Design review: a minibinder for a Streptomyces acidiscabies helix-turn-helix protein

The site on this helix-turn-helix domain containing protein from Streptomyces acidiscabies is a broad, mostly helical surface where leucines, valines and alanines lie beside charged residues. A binder has to cover the greasy parts while giving the polar groups partners or room for water. The starting design is a 63-residue minibinder with three helices and a short tail.

Target sequence: MTLDQVARQAGVGIGTLYRHFPSREALVEALYREEVEQLCASVDTLLAQLRPDLALRSWMDHFADYVEAKREMGDALRALIDTGVVTAATSRERLAGALRHLLAAGAADGTLRADLRAEDMVTAVVGMVSATAIAGGREQLGRLFDLMLDAARGRVGEHGT

Starting binder sequence: MSSFDEALILYFLWKMSKSPKIKKRLAKAFERAVRELIKEYDETGDDDIKDEMKILVNIMLPF

Here is the predicted structure of the unmutated complex.
């Protein structure tokens, strides 16, 4: 199948494709930026529309959807990591960076605890998504995310909501 | 065009289109590219192959 045939199946004009891919390096940079934007810009977009605590909860759903969308490539990705030649450390760091921004906003306006560590949140969210990656697991994941949000808001007071 | 390049292009096209057909092609092309990269790295130890493996991992954000 030719590149032109694939582009037509995708509904993408060949001129649009060439605008993004004058070289392999340009393609890689565009894809990398797109992935960072998808995860980091979703934080910024959510914070523009929602209180930080609600933005965090919505971001967890967006992250779960992001992982789900790539599930078909999961075995190959695991095979790459299993070589020991390359790691997911850069991916984890980017995720922590996005969450650090969100958590800082929540600490600043009081909707989230100020003592949260982004790295711990990454580990918890990634772990929950991985553990519920089975049929029907998305409902359980939602309940786990709700529990995580309750913990992230801090101690429930008799006089607060 | 290498299997690596094909996987990158299909990934871009899938992101632009959200097409289930392109996603299926991408999954197969990605698996092929990964398998070829691992084999070639095992045989050569070439840093360029390692760099391509790093690119796929960093773009796909495995967790």
């Amino acid at each position: 199948m030719t590149l032109d045939q694939v582009a037509r199946q995708a509904g993408v004009g060949i001129g649009t494709l060439y605008r993004h891919f004058p070289s392999r390096e340009a393609l890689v940079e565009a894809l990398y930026r797109e992935e960072v934007e998808q995860l980091c810009a979703s934080v910024d977009t959510l914070l523009a529309q929602l209180r930080p605590d609600l933005a965090l909860r919505s971001w967890m759903d967006h992250f779960a959807d992001y992982v789900e969308a790539k599930r078909e490539m999961g075995d190959a990705l695991r095979a790459l990591i299993d070589t020991g030649v390359v790691t997911a450390a850069t991916s984890r760091e980017r995720l922590a960076g996005a969450l650090r921004h969100l958590l800082a906003a929540g600490a600043a306006d009081g909707t989230l605890r100020a003592d949260l560590r982004a790295e711990d949140m990454v580990t918890a969210v990634v772990g929950m998504v991985s553990a519920t990656a089975i049929a029907g697991g998305r409902e359980q994941l939602g309940r786990l995310f709700d529990l995580m949000l309750d913990a992230a808001r801090g101690r429930v007071g008799e006089h607060g909501t | 065009m290498s299997s690596f390049d094909e996987a990158l292009i299909l990934y871009f096209l899938w992101k632009m289109s959200k097409s289930p057909k392109i996603k299926k092609r991408l999954a197969k092309a990605f698996e092929r590219a990964v398998r070829e990269l691992i084999k070639e790295y095992d045989e050569t130890g070439d840093d360029d192959i390692k760099d391509e493996m790093k690119i796929l991992v960093n773009i796909m954000l495995p967790f």

All structures and binding outcomes here are computer predictions, with nothing measured. Each candidate makes one or more swaps in the binder and is compared with the reference, the best design so far.

Candidate 1. V34L lengthens a helix 2 valine that rests on target A76 and L80. The swap is predicted to compromise affinity severely. The model cannot place this candidate with confidence, so there are no new contacts to read; leucine may be too long for the space between the helices.

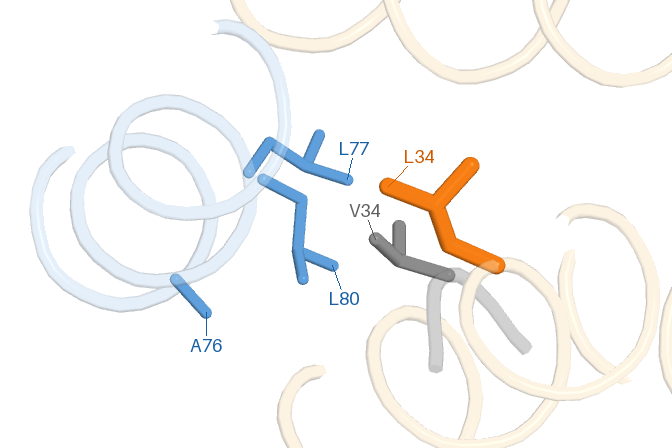
V34L near target A76, L77 and L80, with the old side chain gray, the new one orange and target residues blue. These views use one predicted model apiece and draw its polar contacts as dashes; the text follows the consensus of the predictions, so the two can differ.

Candidate 2. F12Y, F30L and L61F come together. Binder F12 in helix 1 touches target L17, F21, L27 and L31; binder F30 in helix 2 touches target M73, A76 and L77; and binder L61 in the tail touches target L39, Y66 and S91. The swaps leave a much stronger predicted binder, which becomes the reference. Y12 keeps the same partners and L30 retains only M73. F61 lies against a different patch, target G74, L77, R78, I81 and A88, with a backbone hydrogen bond to S91. Burying the ring there plausibly helps, though this candidate cannot apportion the credit.

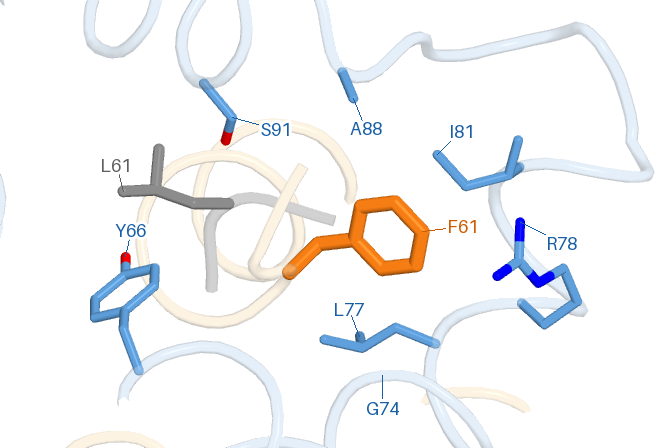
L61F among target Y66, G74, L77, R78, I81, A88 and S91.

Candidate 3. M1F, L8K and L56Q alter the binder's first residue, which touches target L3, a helix 1 leucine on target V28, and a helix 3 leucine on target L77 and L80. Here the swaps lower predicted binding sharply, and no reliable pose emerges. Putting a charge and an amide against hydrocarbon is a likely cost, but no swap is isolated.

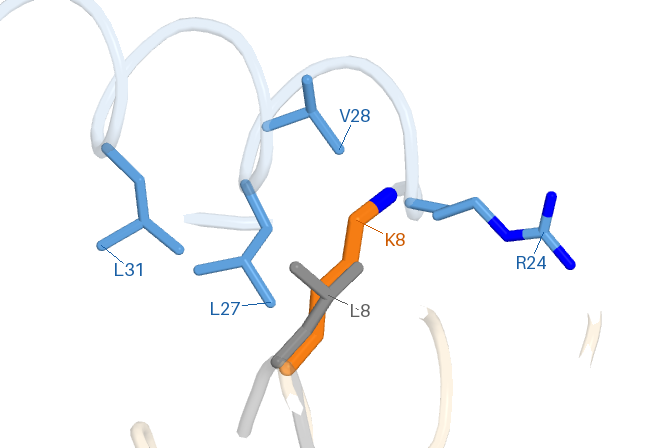
L8K laid onto the earlier design's pose, near target R24, L27, V28 and L31.

Candidate 4. F63Y adds a hydroxyl to the binder's terminal ring, which sits against the target's own F63, V67 and V126 while its backbone hydrogen-bonds to target R92. With F63Y in place, predicted binding is far weaker than for the reference. The pose is uncertain; shedding the water around a hydroxyl may cost more than this largely nonpolar patch repays.

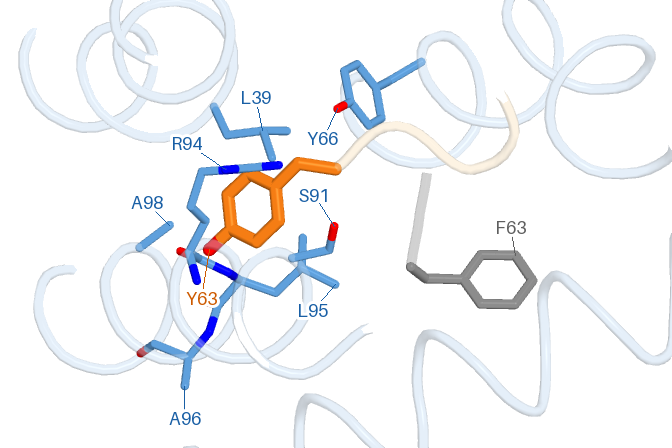
F63Y laid onto the earlier design's pose, near target L39, Y66, S91, R94 and L95.

Candidate 5. A27V enlarges a helix 2 alanine that only grazes target E72 and A76. The outcome is a predicted gain in binding, and this candidate becomes the reference. V27 packs against target E72, and binder L30 now reaches target A76 and L77, although binder L8, V34 and L56 each lose a contact. The added methyl groups probably fill a gap and settle helix 2 against the target.

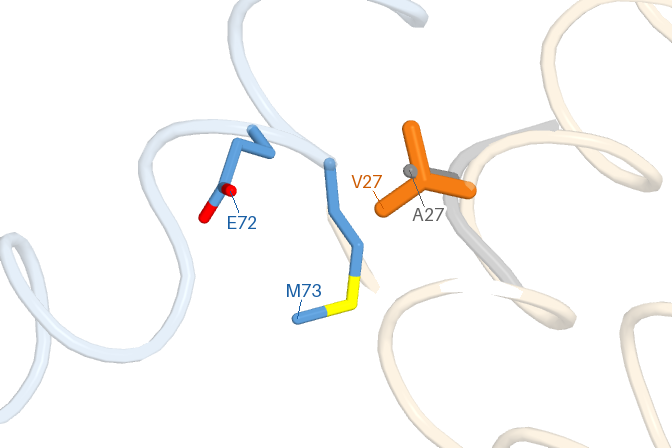
A27V beside target E72 and M73.

Candidate 6. P62F replaces the tail proline that nestles against target Y66, V67 and K70. The swap is expected to compromise affinity heavily, and no dependable pose is found. Proline may hold the backbone in a shape that seats the rings on either side, whereas phenylalanine is bulkier and frees that backbone.

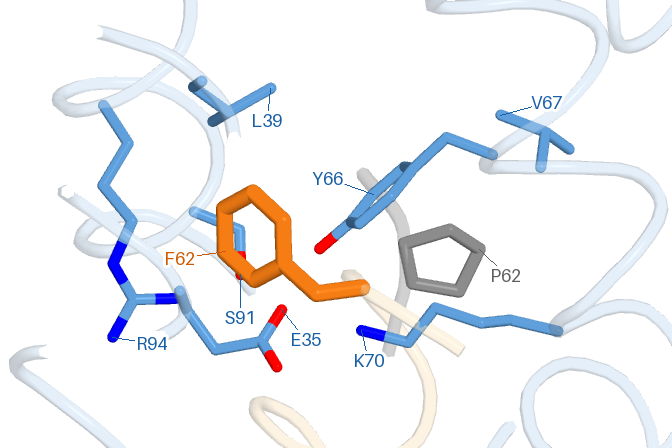
P62F laid onto the earlier design's pose, near target Y66, V67, K70 and S91.

Candidate 7. L30F restores the original ring where the binder's leucine touches target M73, A76 and L77. It leaves a much weaker predicted binder. F30 keeps M73 and L77 but loses A76. Binder M60 gains contacts, while binder Y11, N58 and I59 let go of target M73, T90 and V28, respectively. The ring seems to disturb packing well beyond its own position, at least with V27 nearby.

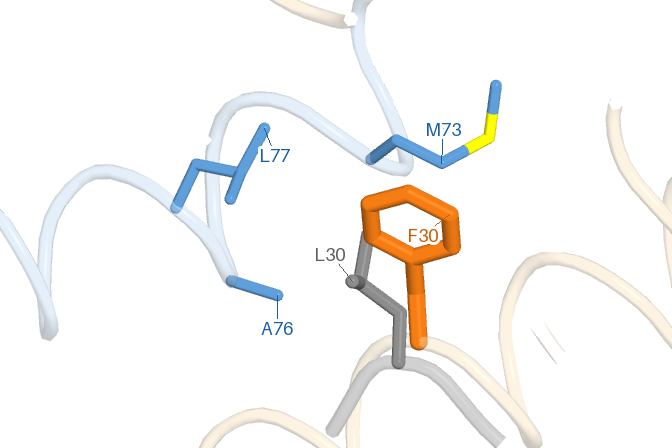
L30F against target M73, A76 and L77.

Candidate 8. K15E reverses the charge of a helix 1 lysine that lies along target E34, forms a salt bridge with E35 and hydrogen-bonds to Q38. Here the swap lowers computed binding steeply. No pose is trustworthy, but a carboxylate would forfeit the salt bridge and probably be repelled by both target glutamates.

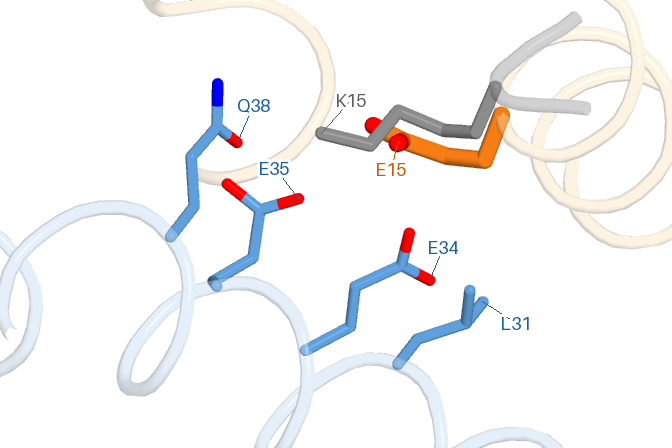
K15E laid onto the earlier design's pose, near target L31, E34, E35 and Q38.

Candidate 9. I9M, L30F and F61S change a helix 1 isoleucine on target L3 and L17, the leucine on target M73, A76 and L77, and the tail ring beside target L77 and I81. With these in place, predicted binding is far weaker than for the reference, and the binder has no clear placement. L30F is costly alone and serine gives up the ring's packing, so little can be inferred about I9M.

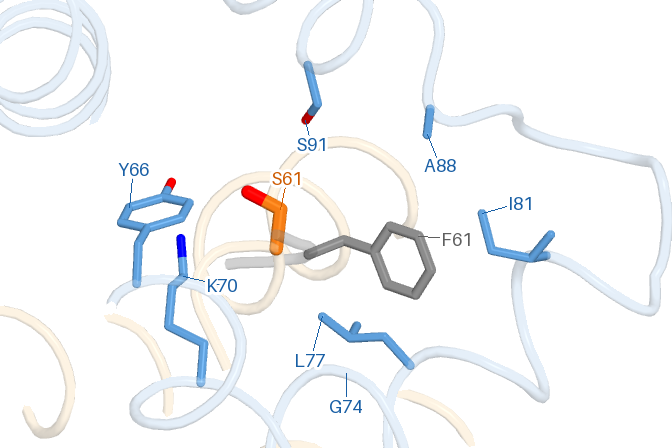
F61S laid onto the earlier design's pose, near target G74, L77, I81, A88 and S91.

Candidate 10. L30F and F63Y are joined by M60F, at a helix 3 methionine that only brushes target K70, M73 and L77. Binder L30 touches target M73, A76 and L77, and the terminal ring touches target V67 and V126. The outcome is a large predicted loss of binding. Yet F30 keeps its partners, F60 packs against target M73 and L77, and Y63 adds a hydrogen bond to target S130. These contacts do not explain the loss, though L30F and F63Y each hurt alone.

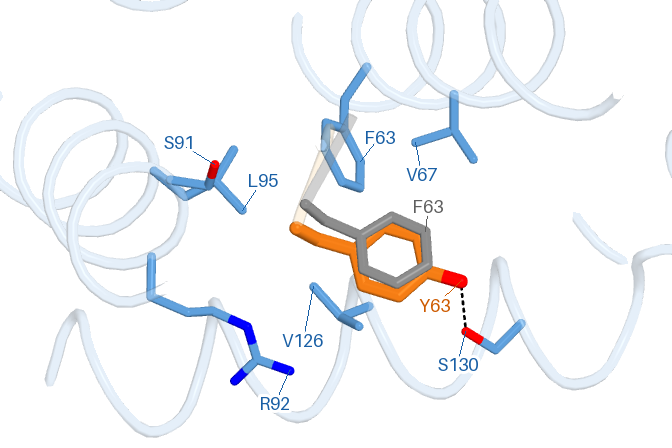
F63Y among target F63, V67, R92, V126 and S130.

Candidate 11. Y12L, L30F and I59M are combined. Binder Y12 spans target L17, F21, L27 and L31, and binder L30 meets target M73, A76 and L77. Binder I59 in helix 3 covers target V28, L31 and Y32, with a backbone hydrogen bond to K70. The swaps are predicted to compromise affinity badly. F30 keeps its contacts, but L12 no longer reaches L17 or F21, and M59 retains only L31. Thinner packing may add to the cost already seen for L30F.

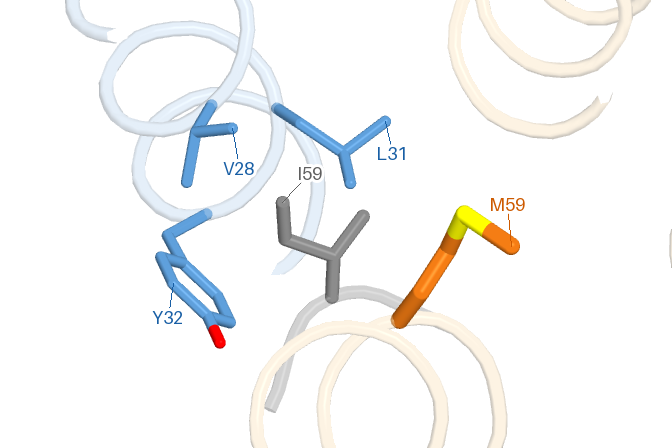
I59M beside target V28, L31 and Y32.

Candidate 12. K21A, F61S and F63V shorten a helix 2 lysine that skims target M1 and Q9, the ring beside target L77 and I81, and the ring on target V67 and V126. They leave a far weaker predicted binder. A21 has no lasting contact. S61 trades its packing for hydrogen bonds involving target K70 and A89, and V63 shifts to target F63 and L95. Small side chains probably leave the tail's nonpolar sites underfilled, though their separate effects are unknown here.

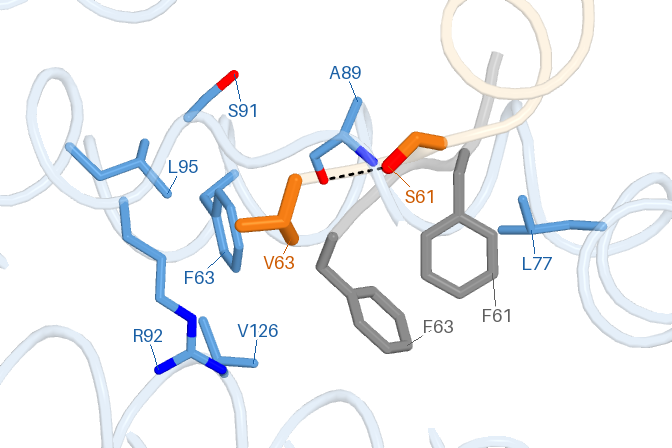
F63V and F61S near target F63, L77, A89, L95 and V126.

Candidate 13. F61S alone removes the ring that contacts target G74, L77, R78, I81 and A88. Here the swap lowers predicted binding greatly, with no credible pose. This single change supports reading F61 as a hydrophobic anchor, and it could be enough to account for candidates 9 and 12.

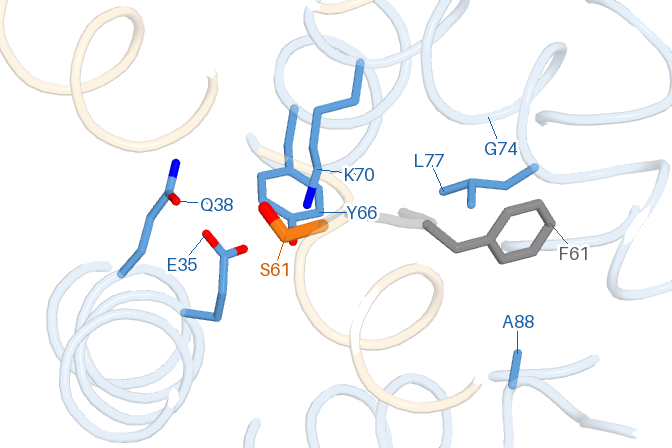
F61S laid onto the earlier design's pose, near target Y66, K70, G74, L77 and A88.

Candidate 14. L13Q, V57I and F61P alter a helix 1 leucine on target V6, A7 and A10, a helix 3 valine on target L80 and I81, and the same tail ring. With these in place, expected binding is far weaker than for the reference. The model settles on no pose. Losing the ring is a likely cause, and glutamine may suit its nonpolar surroundings poorly, but the effects cannot be separated.

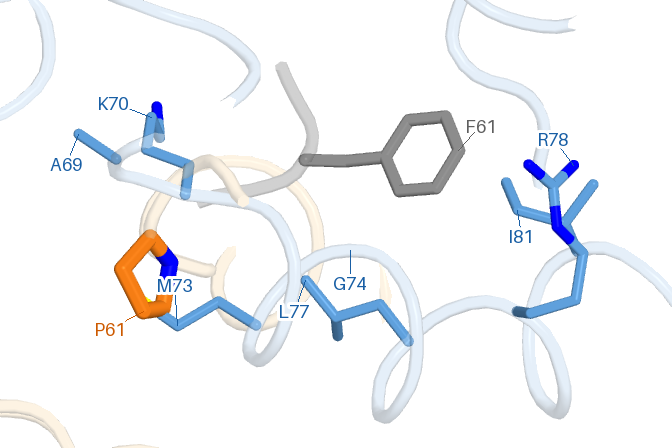
F61P laid onto the earlier design's pose, near target M73, G74, L77, R78 and I81.

Candidate 15. K23Y replaces a helix 2 lysine that hydrogen-bonds to the backbone of target A69 and forms a salt bridge with target E72. The outcome is a large predicted loss of binding. Y23 hydrogen-bonds to the backbone of A69 and E72 and packs against E72 and M73, but the charge pair is gone. Binder F63 also loses target V67 and its bond to R92, so the cost may combine lost attraction with a displaced tail.

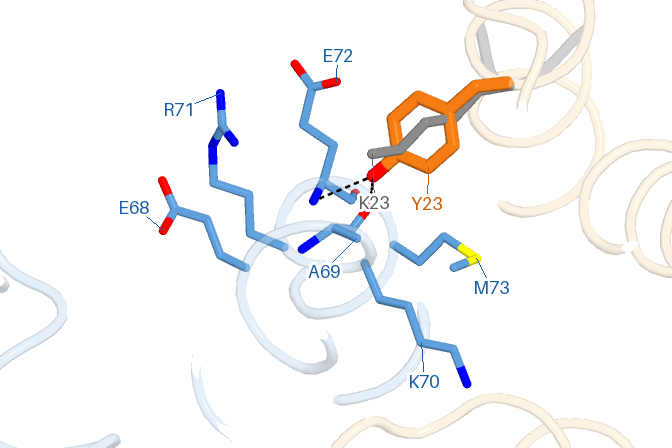
K23Y near target A69, E72 and M73.

Candidate 16. L13M, S19Y and I59E change the leucine on target V6, A7 and A10, a loop serine that grazes target Q9, and the isoleucine on target V28, L31 and Y32. The swaps are predicted to compromise affinity, though less drastically than the earlier losses. M13 shifts to target A7, I14 and L17, and Y19 packs against target Q9 and A10, hydrogen-bonding to Q9. E59 forms a salt bridge with target R94 but abandons V28 and L31, while binder Y11 loses target E35. The new polar contacts may not repay what is lost.

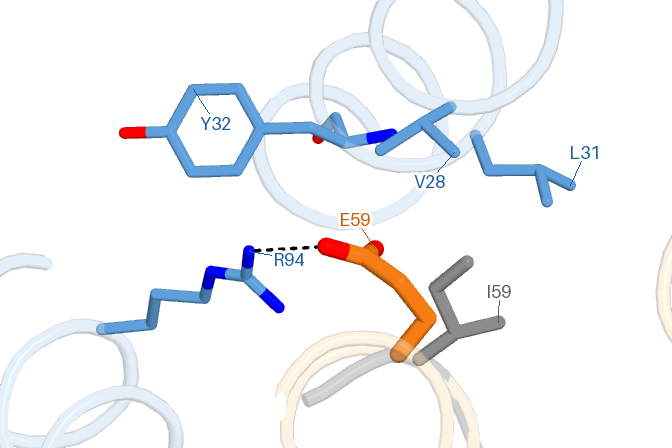
I59E among target V28, L31, Y32 and R94.

The best design overall is candidate 5, which carries F12Y, A27V, F30L and L61F. It is predicted to bind far better than the starting design, with a confidently modelled interface.

Final binder sequence: MSSFDEALILYYLWKMSKSPKIKKRLVKALERAVRELIKEYDETGDDDIKDEMKILVNIMFPF

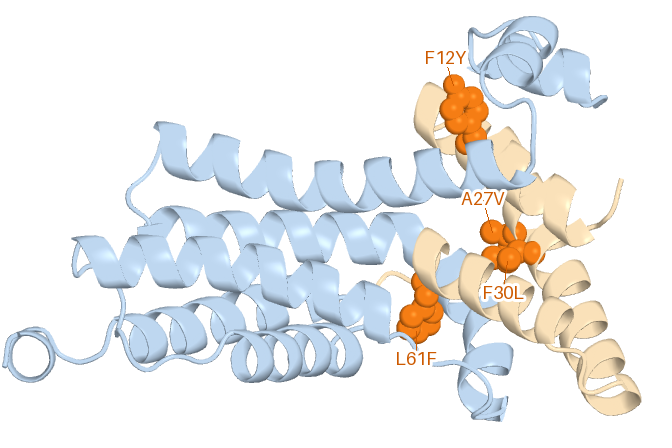
The whole final complex, with the target pale blue, the binder pale orange and side chains that differ from the start as orange spheres.

For this target, the predictions favor a tail with phenylalanine at binder position 61 against target L77 and I81, proline at 62, and phenylalanine at 63 against target V67 and V126. Along target E72 to L80 they favor modest aliphatic side chains: binder V27, L30 and V34. They also favor lysines at binder positions 15 and 23, facing target E35 and E72. An aromatic at binder position 12 and nonpolar residues at 13 and 59 cover further hydrophobic surface, though the evidence for them comes only from combined swaps.

The predictions argue against shrinking binder F61, adding a hydroxyl at 63, enlarging positions 30, 34 or 62, and giving up either lysine's salt bridge. Extra contacts alone are a poor guide, since several candidates gain hydrogen bonds and are still predicted to bind more weakly.